# Mutating a minibinder against the oxidoreductase ResA

The starting design was a largely helical minibinder of 69 residues, and it had no well-defined place on its target, the thiol-disulfide oxidoreductase ResA from Candidatus Ornithobacterium hominis. All structures and binding effects described here were inferred by computation rather than observed.

Target sequence: MRKVFLFSLLLLFFSCGTKSEKIRLTKEDLNLVLTDLAGNHTNLADAYGEVIFLNYWASWCPPCRAEMPSVQQLYHHYKDQIKFVFISLEEPVEDSKNYLEQGGFSFPSHQVESVIPTKIKPASLPTTLIISKNGTVELKKGGARDWNQKDVYELLDSLIQKK

Starting binder: SEQELFRILKRILSSEERRKLRKMSGEEAEQRVIRVARDNGVSPEDAQIIWELFLELSQFTREFPKSKS

Modelled complex:
């Protein structure tokens, strides 16, 4: 009887655990000092309260390069409505600058100037987070995808219209 | 703090020195980072943290060739 009860409890726990809960970030969880390609310092935390498209990349990364055309299309559509933050994790910064220039990509990029907070740290490249106005991580995608897709536009439009 | 030690790391090791370290064996690179930190007055404990921060900074830089330009 005790073993049967424990088995039933495990099944209930397993069922409750089938859906991941979304992470809610605080402003401090976005405390990341960045330098843009012109040498200006900014802090990602200053974007808290906006819809944020956060992308970690490097020019040597083949899947990063593969998704860049669709990222560019998304950036062109939303650049005046959401905050795009592209962070290149490679050194030297000239590799990132040259890649964006030669490829004709118009989105800005940054280098990190402080430790990346644990809750937004990438495990691989590319990594993309879409963060709502209240700090909820609505999407975390490891690896490349086509960002010029209906589900992405619907998600971003929904987040932009929320209060 | 970790933020302060990150600043120290970038001050005591230039981007070119960090590039050279990434081409060494892990043991040689660790010994050199610890020595450079010690020579700059960093405690043994903080020197170890600086080494760990260097590894974190480097994990996305050293494993792939540069993209075609």
């Amino acid at each position: 009887m005790r073993k049967v009860f424990l088995f039933s409890l495990l099944l209930l726990f397993f069922s409750c655990g089938t859906k991941s809960e979304k992470i809610r970030l605080t402003k401090e969880d976005l405390n990341l000092v960045l330098t843009d390609l012109a040498g200006n310092h900014t802090n990602l935390a200053d974007a808290y309260g906006e819809v944020i498209f956060l992308n970690y990349w490097a020019s040597w990364c083949p899947p990063c390069r593969a998704e860049m055309p669709s990222v560019q299309q998304l950036y062109h559509h939303y650049k005046d409505q959401i905050k795009f933050v592209f962070i290149s994790l490679e050194e030297p910064v000239e590799d990132s600058k040259n890649y964006l220039e030669q490829g004709g990509f118009s989105f800005p990029s940054h280098q990190v100037e402080s430790v990346i907070p644990t809750k937004i740290k990438p495990a691989s490249l590319p990594t993309t987070l879409i963060i709502s106005k209240n700090g909820t991580v609505e999407l975390k995608k490891g690896g490349a995808r086509d960002w010029n897709q209906k589900d992405v536009y619907e998600l971003l439009d929904s987040l932009i219209q929320k209060k | 703090s970790e933020q302060e030690l990150f600043r120290i790391l970038k001050r005591i090791l230039s981007s070119e020195e960090r590039r050279k370290l990434r081409k060494m064996s892990g043991e040689e690179a660790e010994q050199r980072v610890i020595r450079v930190a010690r020579d700059n007055g960093v405690s043994p404990e903080d020197a170890q943290i600086i080494w760990e921060l260097f590894l974190e900074l480097s994990q996305f830089t050293r494993e792939f060739p540069k993209s075609k330009s």

Each mutant was made from the incumbent, the best design up to that point, and compared with it. Mutations always refer to the binder.

## Q3→H/L57→N

Q3 lay in the binder's first helix and L57 in its fourth, neither with an assignable partner. The pair was predicted to be deleterious, and the binder remained unplaced. Asparagine is a poorer helix former than leucine, which may have contributed, but the mutations were not separated.

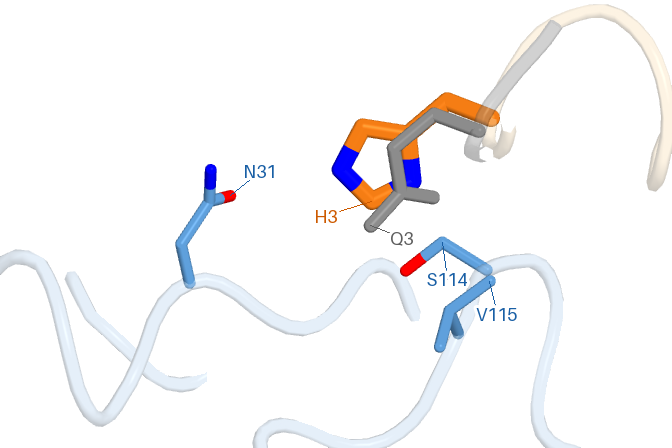
Q3→H near target N31, S114 and V115, with the old side chain gray, the new one orange and target residues blue. The close-ups each come from a single predicted structure, whose polar contacts are dashed; only those that persist from model to model count as bonds in the text.

## Q3→F/F6→M

This mutant put an aromatic ring at position 3 and replaced the one a helical turn away with a flexible methionine. Neither original residue had reliable contacts. The combination was computed to be unfavorable, and with the pose still uncertain, no interaction could be blamed.

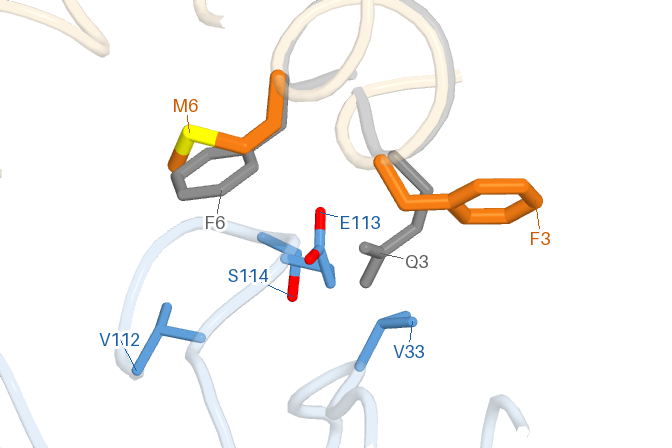
Q3→F/F6→M near target V33, V112, E113 and S114, with the old binder superposed on the new pose.

## R18→E/S67→L

The charge of R18 in the second helix was reversed, and S67 near the C-terminus became hydrophobic. Neither had a known partner. Together the mutations were predicted to be deleterious, again without a trustworthy pose to explain why.

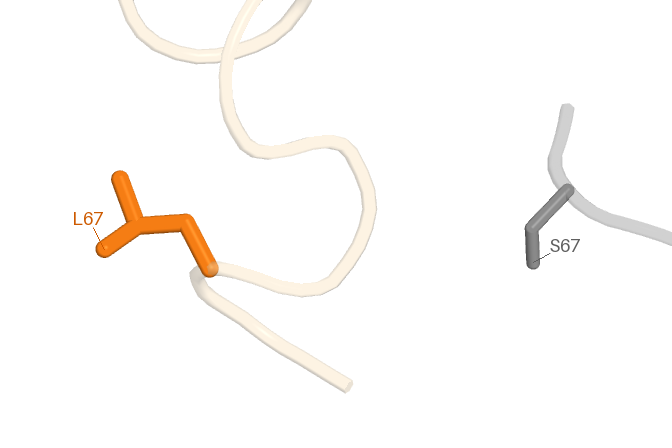
S67→L, with the old binder superposed on the new pose and no target residue near enough to draw.

## F6→Y

Here F6, whose contacts were still undefined, gained only a hydroxyl. That was computed to be unfavorable, and the binder stayed unplaced. Since tyrosine keeps the ring, the position may prefer a wholly nonpolar side chain.

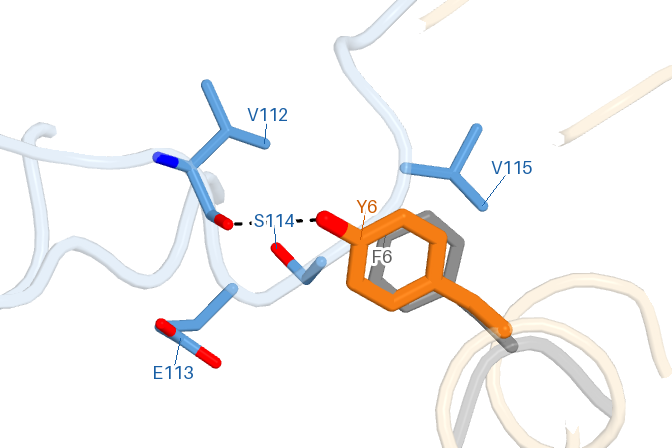
F6→Y beside target V112, E113, S114 and V115.

## L53→I

L53, in the fourth helix and without an established partner, was exchanged for its β-branched isomer. The swap was predicted to be neutral and left the pose unresolved. The starting design remained the incumbent.

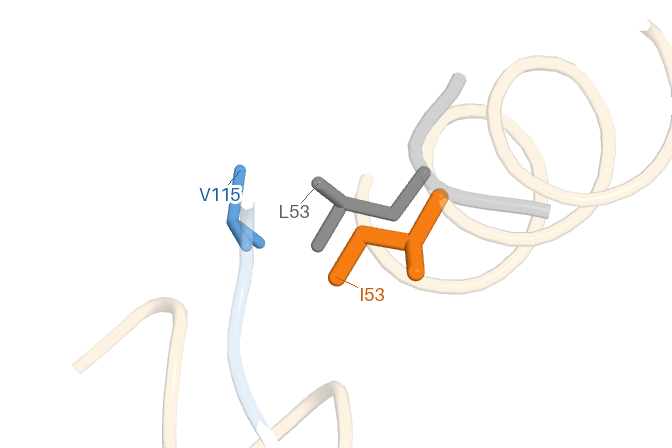
L53→I beside target V115.

## Q3→N/S15→E

The amide side chain at position 3 was shortened, and S15 in the second helix became acidic. Neither original residue had definable contacts. This mutant was predicted to be strongly beneficial and became the incumbent.

The binder now sat in a definite place. Its N3 rested against target S114 and hydrogen-bonded to the backbone of V115, while its E15 lay on target P92 and hydrogen-bonded to the backbone of V93. Exposed main chain offers polar side chains geometrically specific anchors, which plausibly helped fix the pose despite E15 approaching the like-charged target E91. Neither mutation can be credited alone.

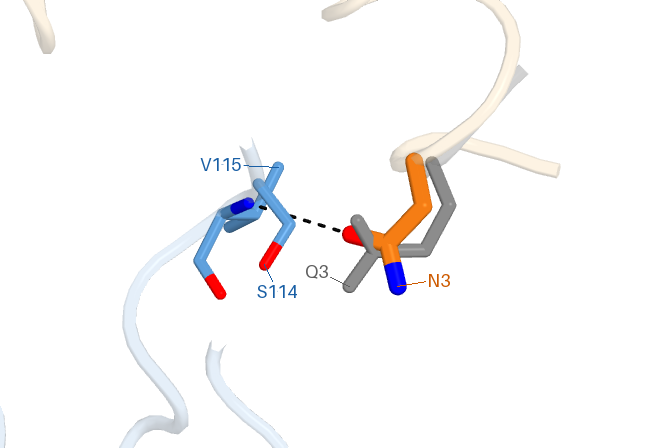
Q3→N beside target S114 and V115.

## F64→H

F64, in the fifth helix, made no persistent contact with ResA. Replacing it with a smaller, more polar ring was predicted to be neutral, and the mutation was not kept. The histidine also stayed clear of the target, which probably explains the indifference.

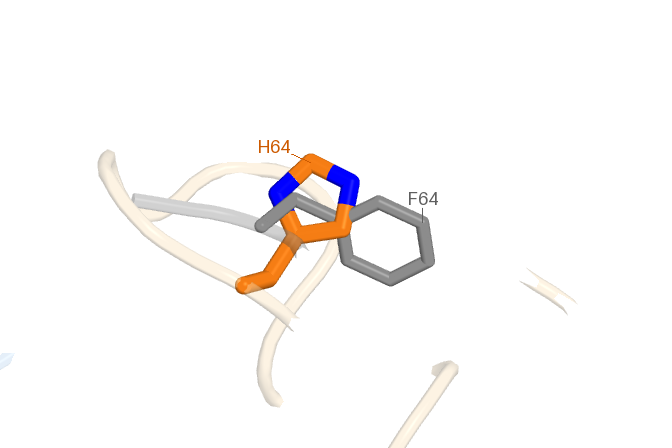
F64→H, with no target residue within drawing range.

## T61→R

T61, in the loop before the fifth helix, only grazed target W60. Arginine there was computed to be unfavorable. Yet it hydrogen-bonded to the backbone of target L89, lay against E90 and E91, and formed a salt bridge with E91. Those contacts do not explain the result, though ordering and desolvating a long charged side chain may have cost more than they returned.

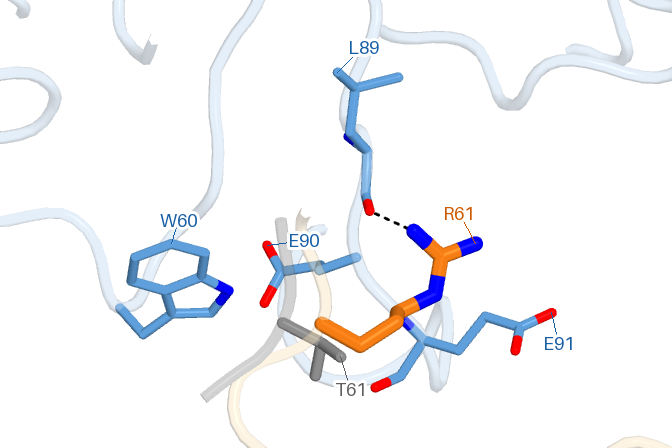
T61→R among target W60, L89, E90 and E91.

## K10→P/L53→F

K10, in the first helix, hydrogen-bonded to the backbone of target V112 and formed a salt bridge with E113, while L53 brushed target V115. The double mutation was predicted to be severely deleterious, and the binder lost its defined placement. Proline is the natural suspect, since it removes the charge and disrupts helical hydrogen bonding, but the bulkier F53 could also have contributed.

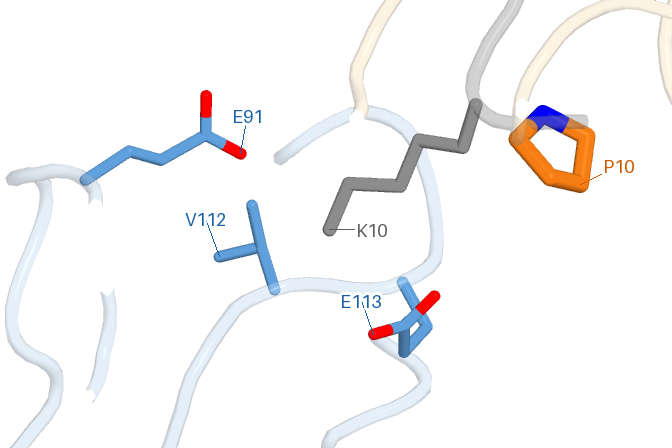
K10→P near target E91, V112 and E113, with the mutant superposed on the earlier design's pose.

## F60→L

The binder's loop residue F60 nestled against target L89, S124 and L125, and its backbone hydrogen-bonded to target W60. Leucine was computed to be highly unfavorable, and no reliable pose survived. Because leucine keeps both the backbone and the hydrophobicity, the size and flat shape of the ring were probably what this patch required.

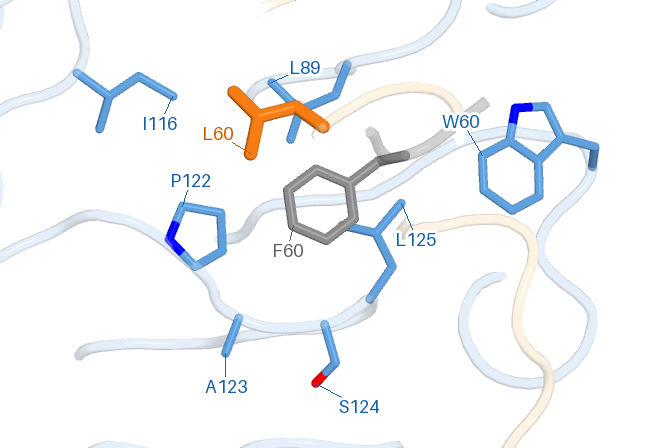
Binder F60→L among target W60, L89, I116 and P122 through L125.

## R19→A

R19, in the second helix, made only glancing contact with target P92. Trimming it to alanine was predicted to be beneficial, and this mutant became the incumbent. A19 had no lasting target contact, so the gain was presumably indirect. Alanine favors helices, and it removed a positive charge from a stretch crowded with arginine and lysine.

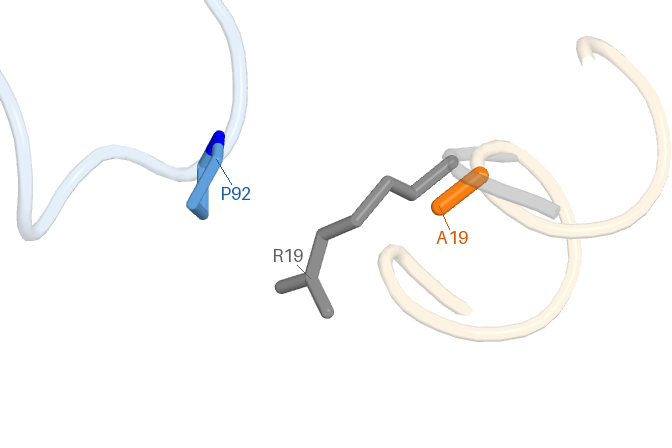
R19→A beside target P92.

## E52→R/P65→V

Neither E52 in the fourth helix nor P65 in the fifth engaged ResA consistently. The pair was computed to be favorable, and both mutations were carried forward in a new incumbent. R52 remained off the interface, whereas V65 settled against target W60. A nonpolar side chain suits that indole, making valine the more obvious explanation, although the charge reversal may have helped indirectly.

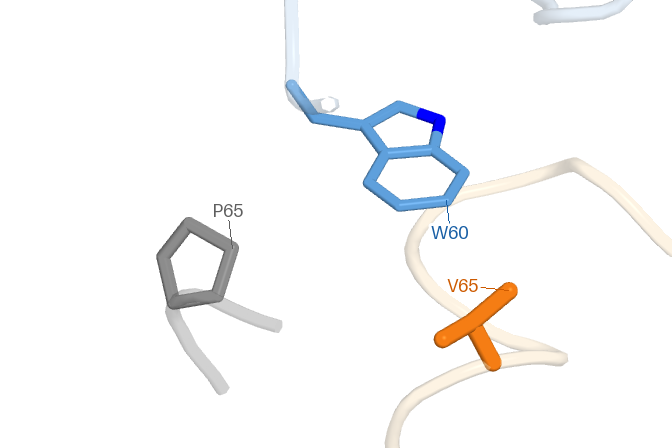
P65→V beside target W60, with the old binder superposed on the new pose.

## T61→R/K66→G

In this incumbent, T61 lightly touched target W60, L89 and E91, while K66 in the fifth helix had no regular partner. Mutating both was predicted to be strongly deleterious. R61 pressed against target E90 and E91 and hydrogen-bonded to the E91 backbone, but binder E15 lost its hydrogen bond to V93 and V65 came off W60. Arginine had already fared poorly alone and may have shifted the interface, while glycine could have loosened the helix carrying V65.

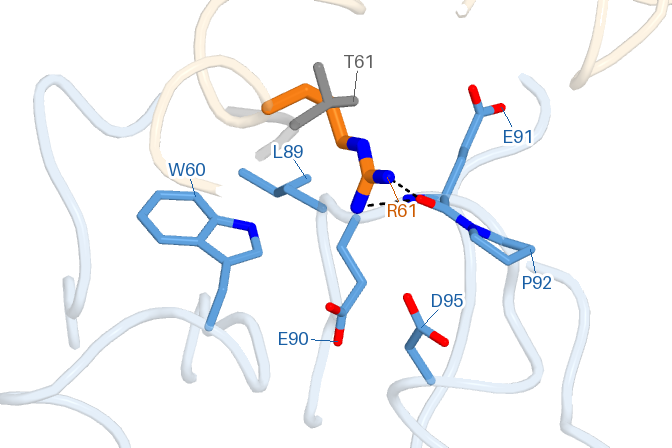
T61→R among target W60, L89, E90, E91, P92 and D95.

## F60→L/F64→H

Binder F60 now lay against target A123 as well as L89, S124 and L125, keeping its backbone hydrogen bond to W60. F64 still had no stable partner. This pairing was computed to be highly unfavorable, and the pose became uncertain. Given the earlier single mutants, loss of the F60 ring was the likely cause.

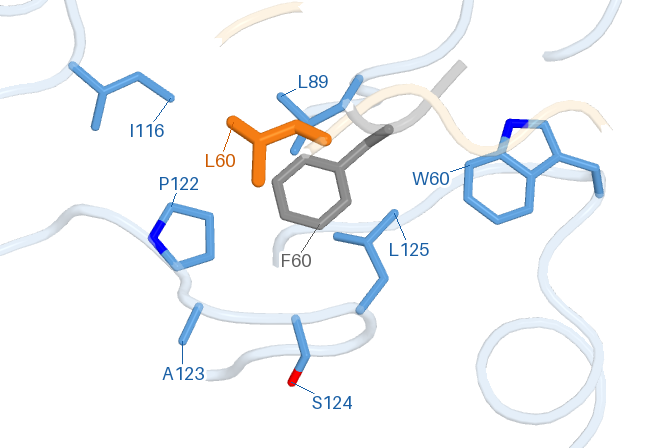
Binder F60→L among target W60, L89, I116, P122, A123, S124 and L125.

## F54→L/F64→H

Two phenylalanines without sustained target contacts were replaced, in the fourth and fifth helices. The effect was predicted to be severely deleterious, and the binder could no longer be placed reliably. F64→H had been neutral in an earlier background, so suspicion falls on F54→L, which may have underfilled the binder's own core. It was not tested alone.

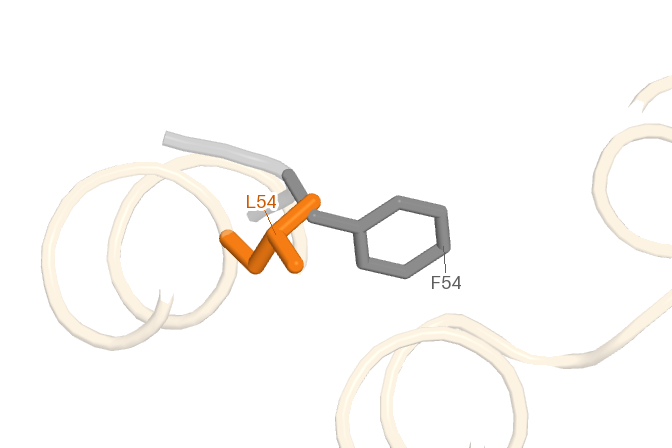
F54→L, with the mutant superposed on the earlier design's pose and no target residue close enough to show.

## L9→K

L9, in the first helix, had no enduring contact with ResA. Lysine there was computed to be strongly unfavorable. It did not engage the target either, but neighboring K10 lost its hydrogen bond to target V112, and binder E15 slipped off E91 and came near another acid, E94. Binder L53 gained contact with target V115, evidently without compensating. A charge at a probable core position may have disturbed how the helices were presented.

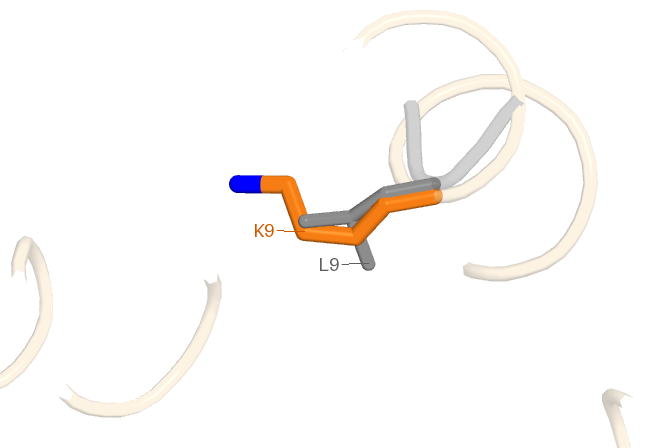
L9→K, with no target residue near enough to appear.

## The final design and what ResA asks of a binder

The best design carried Q3→N/S15→E/R19→A/E52→R/P65→V. It had a confidently modelled interface and was predicted to be a large improvement on the start.

Final binder: SENELFRILKRILSEEERAKLRKMSGEEAEQRVIRVARDNGVSPEDAQIIWRLFLELSQFTREFVKSKS

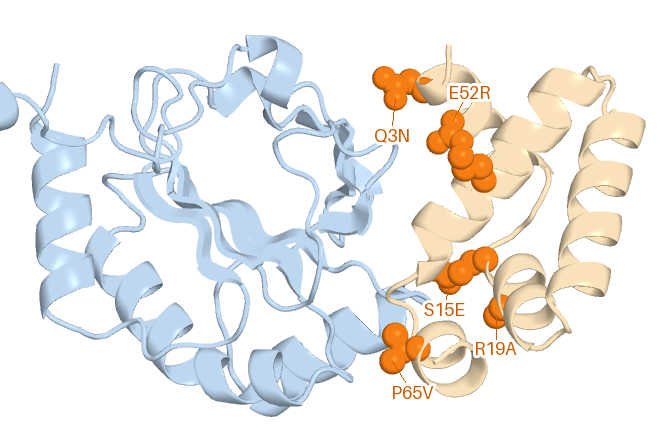
The final complex, with the target pale blue, the binder pale orange and side chains that differ from the start shown as orange spheres.

The predictions favor a binder with nonpolar anchors flanked by polar contacts. Binder position 60 had the clearest requirement, a phenylalanine against target L89 and A123 through L125, with leucine a poor substitute. Next to it, binder R62 and a nonpolar V65 covered target W60. Along target V112 through V115, the modelled interface used a short amide at binder position 3, a nonpolar ring at 6 and a lysine at 10 reaching E113 and the V112 backbone.

Around target E91 through V93, the favored design placed a hydrogen-bond acceptor, E15, at the V93 backbone. Binder R18 and R22 formed salt bridges with E91, perhaps offsetting the repulsion from E15, and alanine was preferred to arginine at 19. Elsewhere, binder E56 paired with target K121.

The predictions argue against arginine at binder position 61, despite its added contacts, and against a charge at 9. Less directly, they discourage proline at 10 and a smaller residue at 54. The hydrophobic residues that appear to support the binder's helices are best preserved even where they do not meet ResA.